# Swaps in a minibinder against a Kosakonia LprI family protein

The target is a lysozyme inhibitor LprI family protein from Kosakonia.

Target sequence: MKRLPPLLFLLSLLPSISDAMPLHIGSELQHCLSLPAYGHDIDTQETCKSELVKSSTDSLNHAVHLLHENIASNYDDPYRLNDSEGKKIKDIFWENFQESQQAWVISRDKLCTANAALVGEWAASRDEIKTQCILDQNRDRQQFIKMTWLK

Starting binder sequence: NPEIDDLLRQLEALAEAATNPDIRRGAEQAIAYIKRQLSPGDLTDEDKDSIIVILKQEVSHFEDRIAEAAQQ

Predicted structure:
Amino acid sequence: MKRLPPLLFLLSLLPSISDAMPLHIGSELQHCLSLPAYGHDIDTQETCKSELVKSSTDSLNHAVHLLHENIASNYDDPYRLNDSEGKKIKDIFWENFQESQQAWVISRDKLCTANAALVGEWAASRDEIKTQCILDQNRDRQQFIKMTWLK
Amino acid sequence: NPEIDDLLRQLEALAEAATNPDIRRGAEQAIAYIKRQLSPGDLTDEDKDSIIVILKQEVSHFEDRIAEAAQQ
């Protein structure tokens, strides 16, 4: 009577399904949309959105700063054998990571512009779709940095 | 979801009512985008809330565009 179904074993071997969402407008951005379109000395939709992007960017830059400090503290050894006056492991990492991160920022902006374009030129929602895309990309990037090098 | 169905029906009605061909095409593009987001059929409540936010903005936007065109 004890036949373990092969399907149960197959489910345990399957790769995890991505958590990617087809469209996301988060609660913080929804709050921004509840504000006035314009005004003097008050929060507007645009100032609220700008503050979200700034906060998200600052959080990502903080993760990058922590990475720099971690690498600098732990990888002060020479990169090449018998080359104690040459470049250190930390220097090779940081030089290449900085370039990678700058390229990633450009790639993020292009990706989010492309994603927002799908709603069409005449639609009102391109800015919200792009803004949320940037917030989500920054969150995923900082989580990747933390999980890869800061655990 | 009855709210999504209602808002989408409103946006479709706006596309049909638009006499300006650029406004109509723009509304049709937004409708096609929303229908693609609905296509998977296994949407979470958060996914549906996101679609509702966008639909509300687009309905209001195309109402305004149609009203502005009618004044010309």
């Amino acid at each position: 009577m004890k036949r373990l179904p092969p399907l149960l074993f197959l489910l345990s071997l399957l790769p995890s399904i991505s958590d990617a969402m087809p469209l996301h407008i988060g609660s913080e951005l929804q709050h921004c949309l509840s504000l006035p379109a314009y005004g003097h000395d008050i929060d507007t939709q645009e100032t609220c959105k700008s503050e979200l992007v700034k906060s998200s960017t600052d959080s990502l830059n903080h993760a990058v700063h922590l990475l720099h400090e971690n690498i600098a503290s732990n990888y002060d050894d020479p990169y090449r054998l018998n080359d104690s006056e040459g470049k250190k492991i930390k220097d090779i990492f940081w030089e290449n990571f900085q370039e990678s991160q700058q390229a990633w920022v450009i790639s993020r902006d292009k990706l989010c512009t492309a994603n927002a374009a799908l709603v069409g030129e005449w639609a009102a929602s391109r800015d919200e779709i792009k803004t949320q895309c940037i917030l989500d990309q920054n969150r995923d990037r900082q989580q990747f940095i933390k999980m890869t090098w800061l655990k | 979801n009855p709210e999504i169905d209602d808002l989408l029906r409103q946006l479709e009605a706006l596309a049909e009512a638009a006499t300006n061909p650029d406004i109509r095409r723009g509304a049709e593009q937004a409708i096609a985008y929303i229908k693609r987001q609905l296509s998977p059929g296994d949407l979470t409540d958060e996914d549906k809330d996101s679609i509702i936010v966008i639909l509300k903005q687009e309905v209001s936007h195309f109402e305004d565009r149609i009203a502005e065109a009618a004044q010309q």

Every structure and every effect on binding described here comes from computational prediction rather than measurement.

## 1. Y33->F

Binder Y33, on helix 2, rests against target L23, L118, V119 and I129. Swapping it for phenylalanine is predicted to impair binding, so the starting design remains the running best. F33 touches the same residues, although binder S50 loses contact with target L23. The hydroxyl seems to matter, but the contacts do not show how.

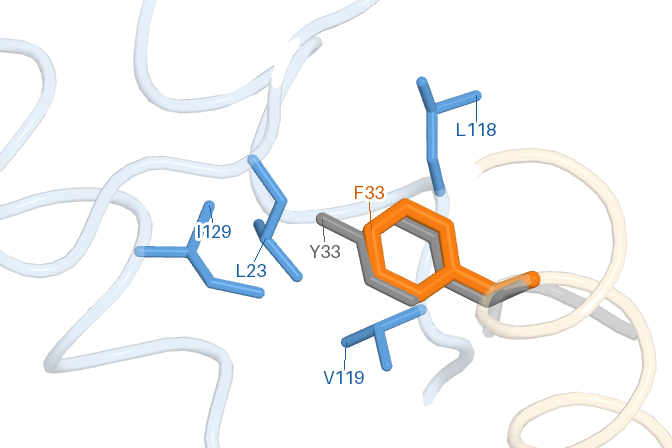
Y33->F beside target L23, L118, V119 and I129, with the old side chain gray, the new one orange and target residues blue. These views use one predicted model apiece and draw its polar contacts as dashes; the text counts only contacts that most of the models share.

## 2. D22->Y

Binder D22, on helix 2, lies against target W122. Tyrosine here leaves predicted binding about the same and is not kept. Y22 also touches only W122, so the larger ring apparently adds little.

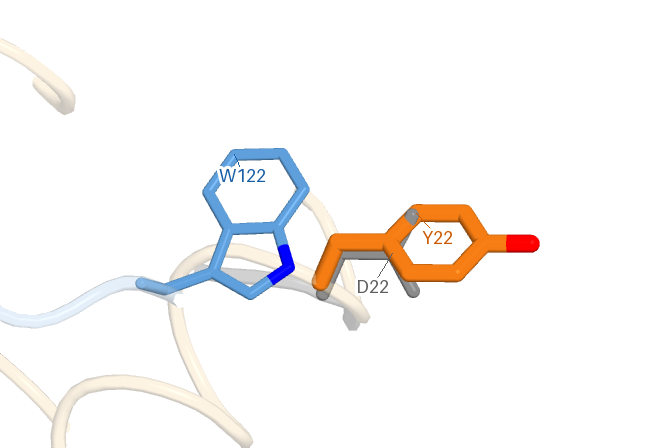
D22->Y next to target W122.

## 3. E58->K

On helix 3, binder E58 contacts target A123 and A124, and hydrogen bonds to the A124 and S125 backbone and the S125 side chain. The lysine variant is a far poorer predicted binder and is dropped. It cannot be placed reliably on the target. A carboxylate can accept hydrogen bonds from backbone NH groups and lysine cannot, so the swap probably removes an anchor.

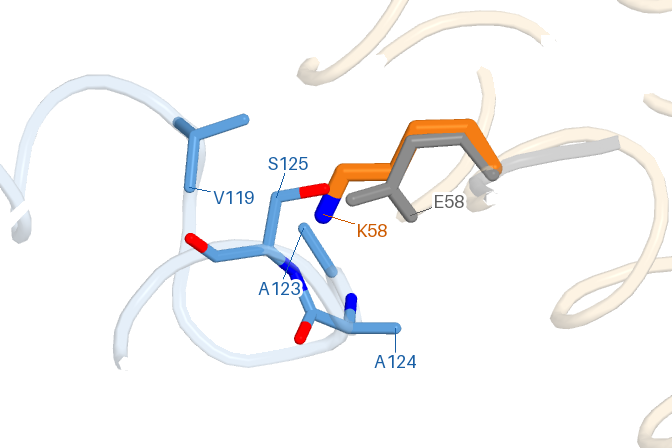
E58->K laid onto the earlier design's pose, with target V119, A123, A124 and S125.

## 4. I23->M

Binder I23, on helix 2, has no consistent contact with the target. Predicted binding is essentially unchanged with methionine, and isoleucine stays. M23 reaches target W122 while binder Y33 loses target L23, so gain and loss may cancel.

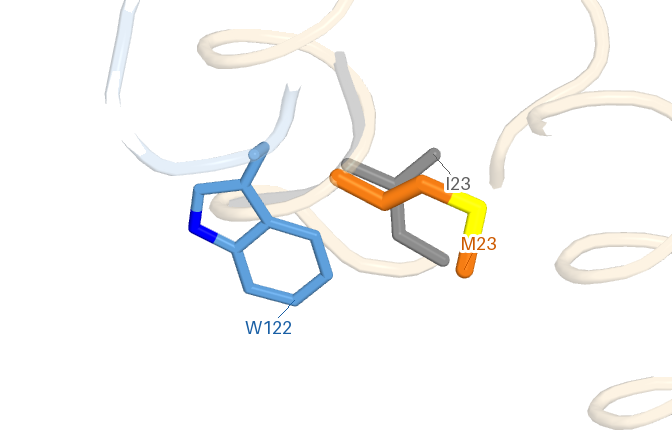
I23->M near target W122.

## 5. E46->R and V53->H

Both swaps are on helix 3, where binder E46 grazes target H24 and binder V53 touches target Q30. Together they are predicted to impair binding, and neither is kept. R46 still only grazes H24, while H53 spreads over target I25, Q30 and L33. Binder S50 loses target L23, and binder Q57 loses target L33. The histidine may crowd its neighbors, but its effect cannot be separated from the charge reversal.

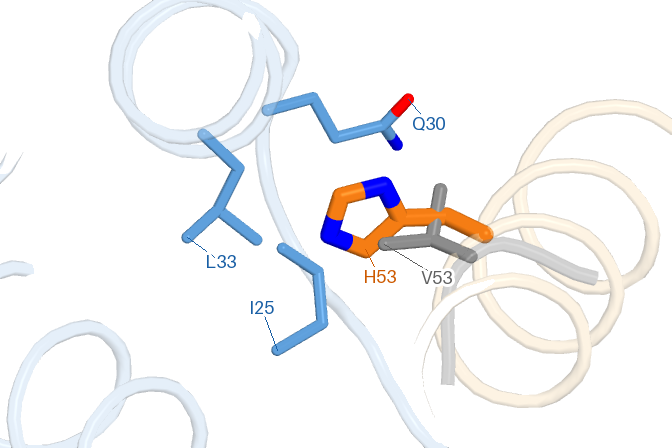
V53->H with target I25, Q30 and L33.

## 6. Q37->M

Binder Q37, on helix 2, sits against target P22 and L23. Methionine makes a poorer predicted binder, so glutamine stays. M37 retains L23 but loses P22. A polar amide may suit this target loop better, since it can pair with exposed backbone.

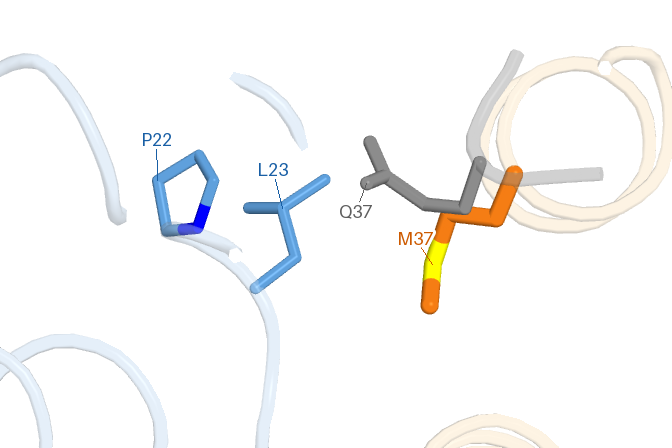
Q37->M beside target P22 and L23.

## 7. Y33->I

This step puts isoleucine in place of binder Y33, whose ring spans target L23, L118, V119 and I129. The swap is predicted to impair binding severely and is discarded. No dependable bound arrangement emerges. Taken with step 1, this suggests that hydrophobicity is not enough, and that the patch needs tyrosine's ring and hydroxyl together.

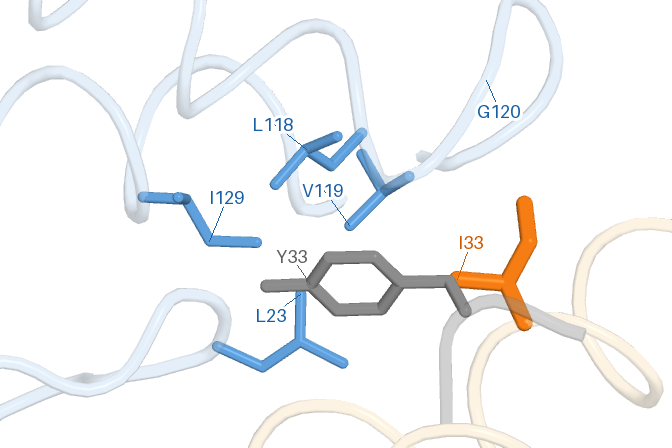
Y33->I with target L23, L118, V119, G120 and I129.

## 8. Q29->F and S50->L

Binder Q29, on helix 2, skims target V119, G120 and E121. Binder S50, on helix 3, fits against target L23, H24 and I25 and hydrogen bonds to the I25 backbone. The double swap gives a much poorer predicted binder, and the running best stands. The variant's position on the target is uncertain. Leucine adds bulk and cannot make serine's side-chain hydrogen bond, a plausible cause, though F29 could also be responsible.

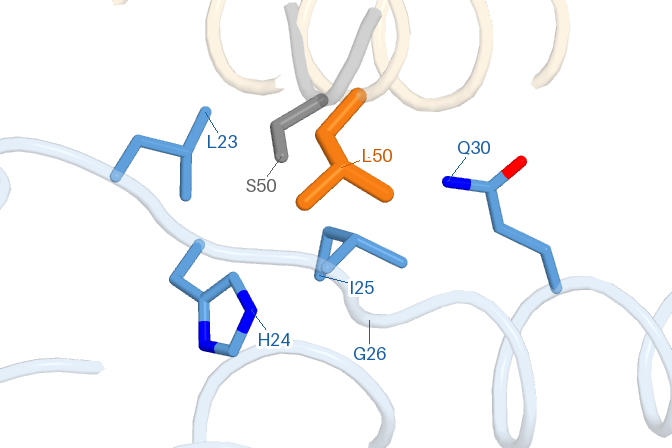
S50->L laid onto the earlier design's pose, with target L23, H24, I25, G26 and Q30.

## 9. D47->Q

Binder D47, on helix 3, only brushes target P22 and L23. Glutamine is predicted to improve binding, and this variant becomes the running best. Q47 remains just as peripheral, but neighboring binder E46 now settles against target H24. The benefit may be indirect, perhaps from removing a charge beside a nonpolar stretch of loop.

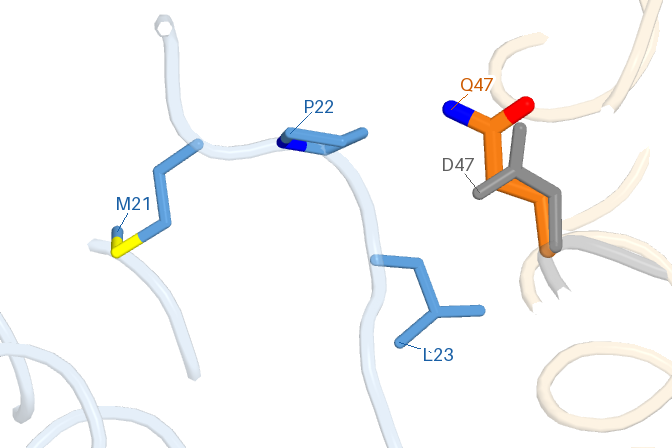
D47->Q near target M21, P22 and L23.

## 10. Y33->F

With Q47 in place, binder Y33 still covers target L23, L118, V119 and I129 and is again swapped for phenylalanine. The result is once more a poorer predicted binder, so tyrosine stays. F33 keeps those partners and nothing is lost elsewhere, leaving the preference for the hydroxyl unexplained.

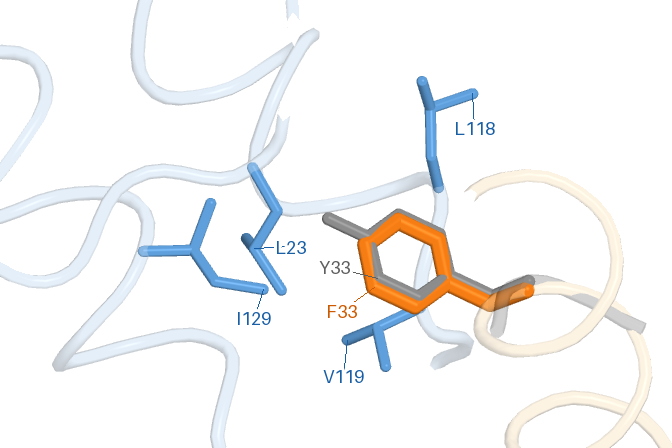
Y33->F among target L23, L118, V119 and I129.

## 11. P40->I and I54->V

Binder P40, on helix 2, makes no lasting target contact, while binder I54, on helix 3, touches target L23, I25 and S125. The pair yields a better predicted binder, and both swaps carry forward. I40 meets target P22, and V54 keeps L23 and S125 but gives up I25. Binder R36 gains a salt bridge with target D19, and binder Q37 a hydrogen bond to the target M21 backbone. Replacing proline or trimming position 54 may let helix 2 seat better, but neither swap is tested alone.

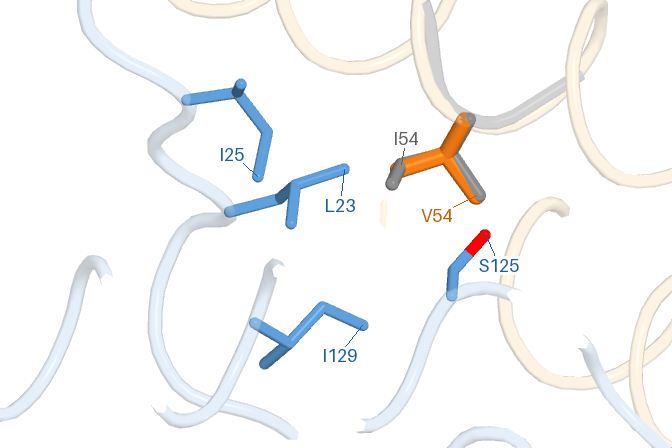
I54->V with target L23, I25, S125 and I129.

## 12. H61->N

Binder H61, on helix 3, hydrogen bonds to the backbone of target W122 and touches A123 and A124. Asparagine is predicted to improve binding and joins the running best. N61 keeps the hydrogen bond and the A124 contact but releases A123. Binder R65 now also bonds to the W122 backbone, while binder R36 loses its contact and salt bridge with target D19. The smaller side chain probably gives R65 room to reach the loop.

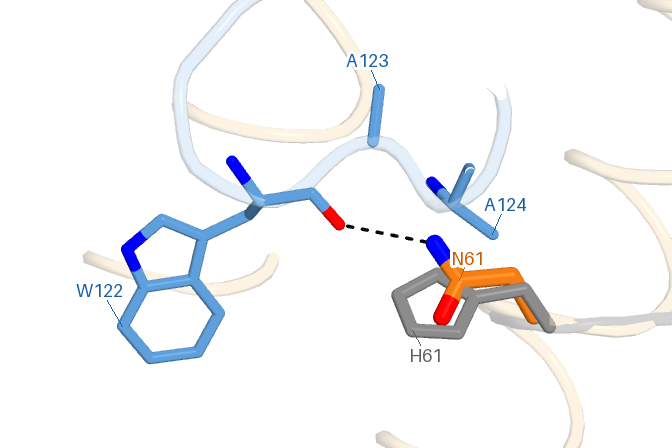
H61->N beside target W122, A123 and A124.

## 13. D49->N

On helix 3, binder D49 makes only glancing contact with target Q30. Asparagine has no appreciable effect on predicted binding and is not adopted. N49 does hydrogen bond to Q30, but such a bond at the rim may merely replace one with water.

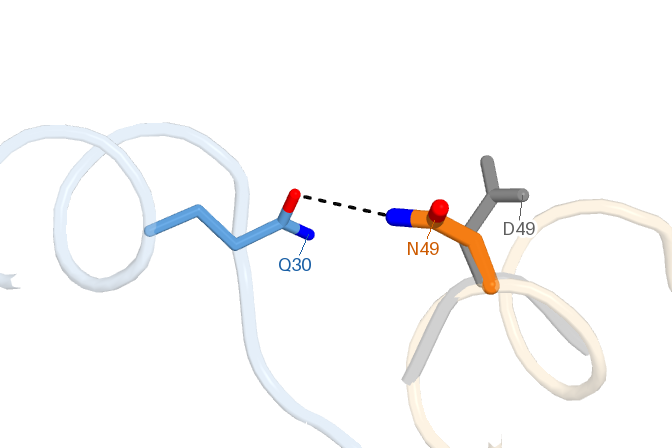
D49->N next to target Q30.

## 14. R65->D

Binder R65, on helix 3, lies against target W122 and hydrogen bonds to its backbone. With aspartate the design is a poorer predicted binder, so arginine is retained. D65 hardly reaches W122, and binder I23 loses the contact it has by now formed with that residue. Aspartate is likely too short, and it lacks arginine's hydrogen bond donors.

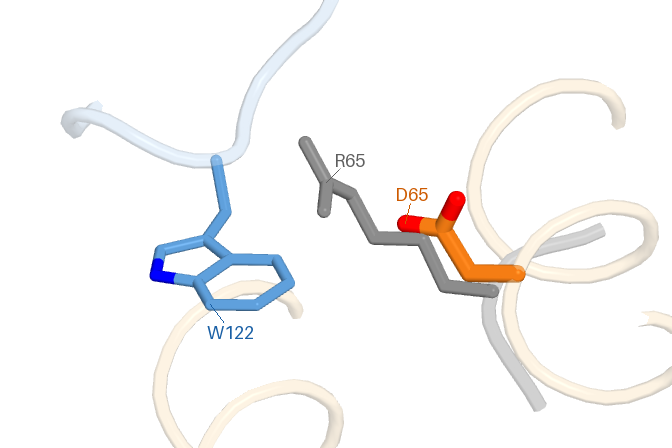
R65->D near target W122.

## 15. V54->S

Binder V54 contacts target L23 and S125. A swap to serine is predicted to impair binding and is set aside. S54 still touches L23 and gains a hydrogen bond to S125. That bond presumably does not repay the loss of nonpolar surface and the cost of burying a hydroxyl.

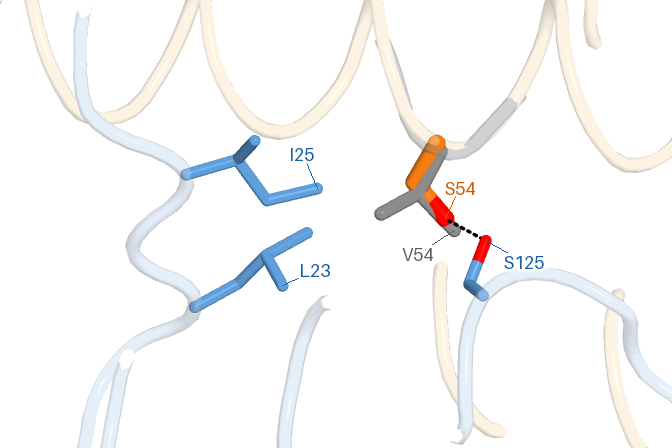
V54->S with target L23, I25 and S125.

## 16. S50->V

Binder S50, tucked against target L23, H24 and I25 and bonded to the I25 backbone, is now swapped on its own. Valine gives a poorer predicted binder, and serine stays. V50 touches L23 and I25 but loses H24 and the hydrogen bond. Binder E46 also loses its contact and hydrogen bond with target H24. The site seems to need a small polar side chain, which fits step 8 too.

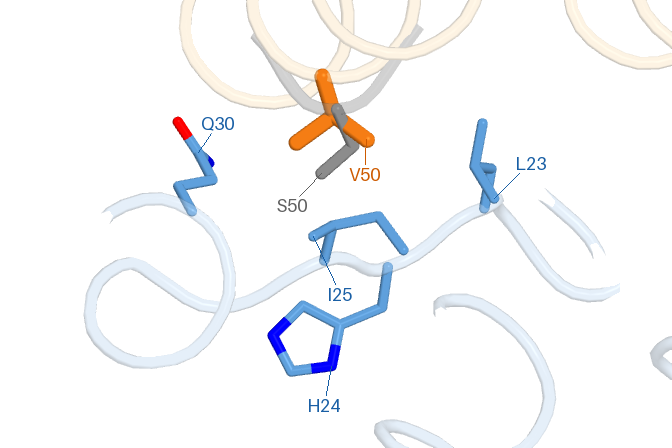
S50->V beside target L23, H24, I25 and Q30.

## The final design and what the target wants

The overall best design comes from step 12 and carries D47->Q, P40->I, I54->V and H61->N. It is a far better predicted binder than the start, with a confidently modelled interface.

Final binder sequence: NPEIDDLLRQLEALAEAATNPDIRRGAEQAIAYIKRQLSIGDLTDEQKDSIIVVLKQEVSNFEDRIAEAAQQ

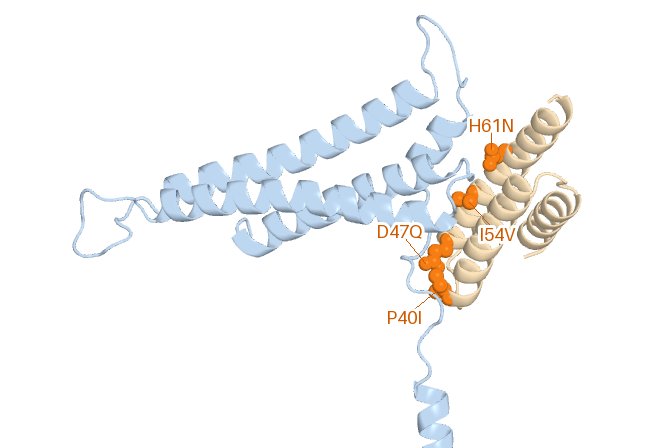
The whole final complex, with the target pale blue, the binder pale orange and side chains that differ from the start as orange spheres.

The predictions favor a binder that covers a hydrophobic patch and hydrogen bonds to the backbone of the flanking loops. On the patch of target L23, L118, V119 and I129, they prefer tyrosine at binder position 33, supported by a nonpolar residue such as valine at 54.

Along target M21 to I25, they favor glutamine at binder position 37 and serine at 50, both bonding to backbone, with glutamine over aspartate at 47. Along target W122 to S125, they favor glutamate at binder position 58, compact asparagine at 61 and long arginine at 65, with binder D22, I23 and F62 also resting against the tryptophan.

They disfavor phenylalanine or isoleucine at binder position 33, methionine at 37, larger nonpolar residues at 50, serine at 54 and charge reversal at 58 or 65. An added contact alone, as at binder 23 or 49, need not improve predicted binding.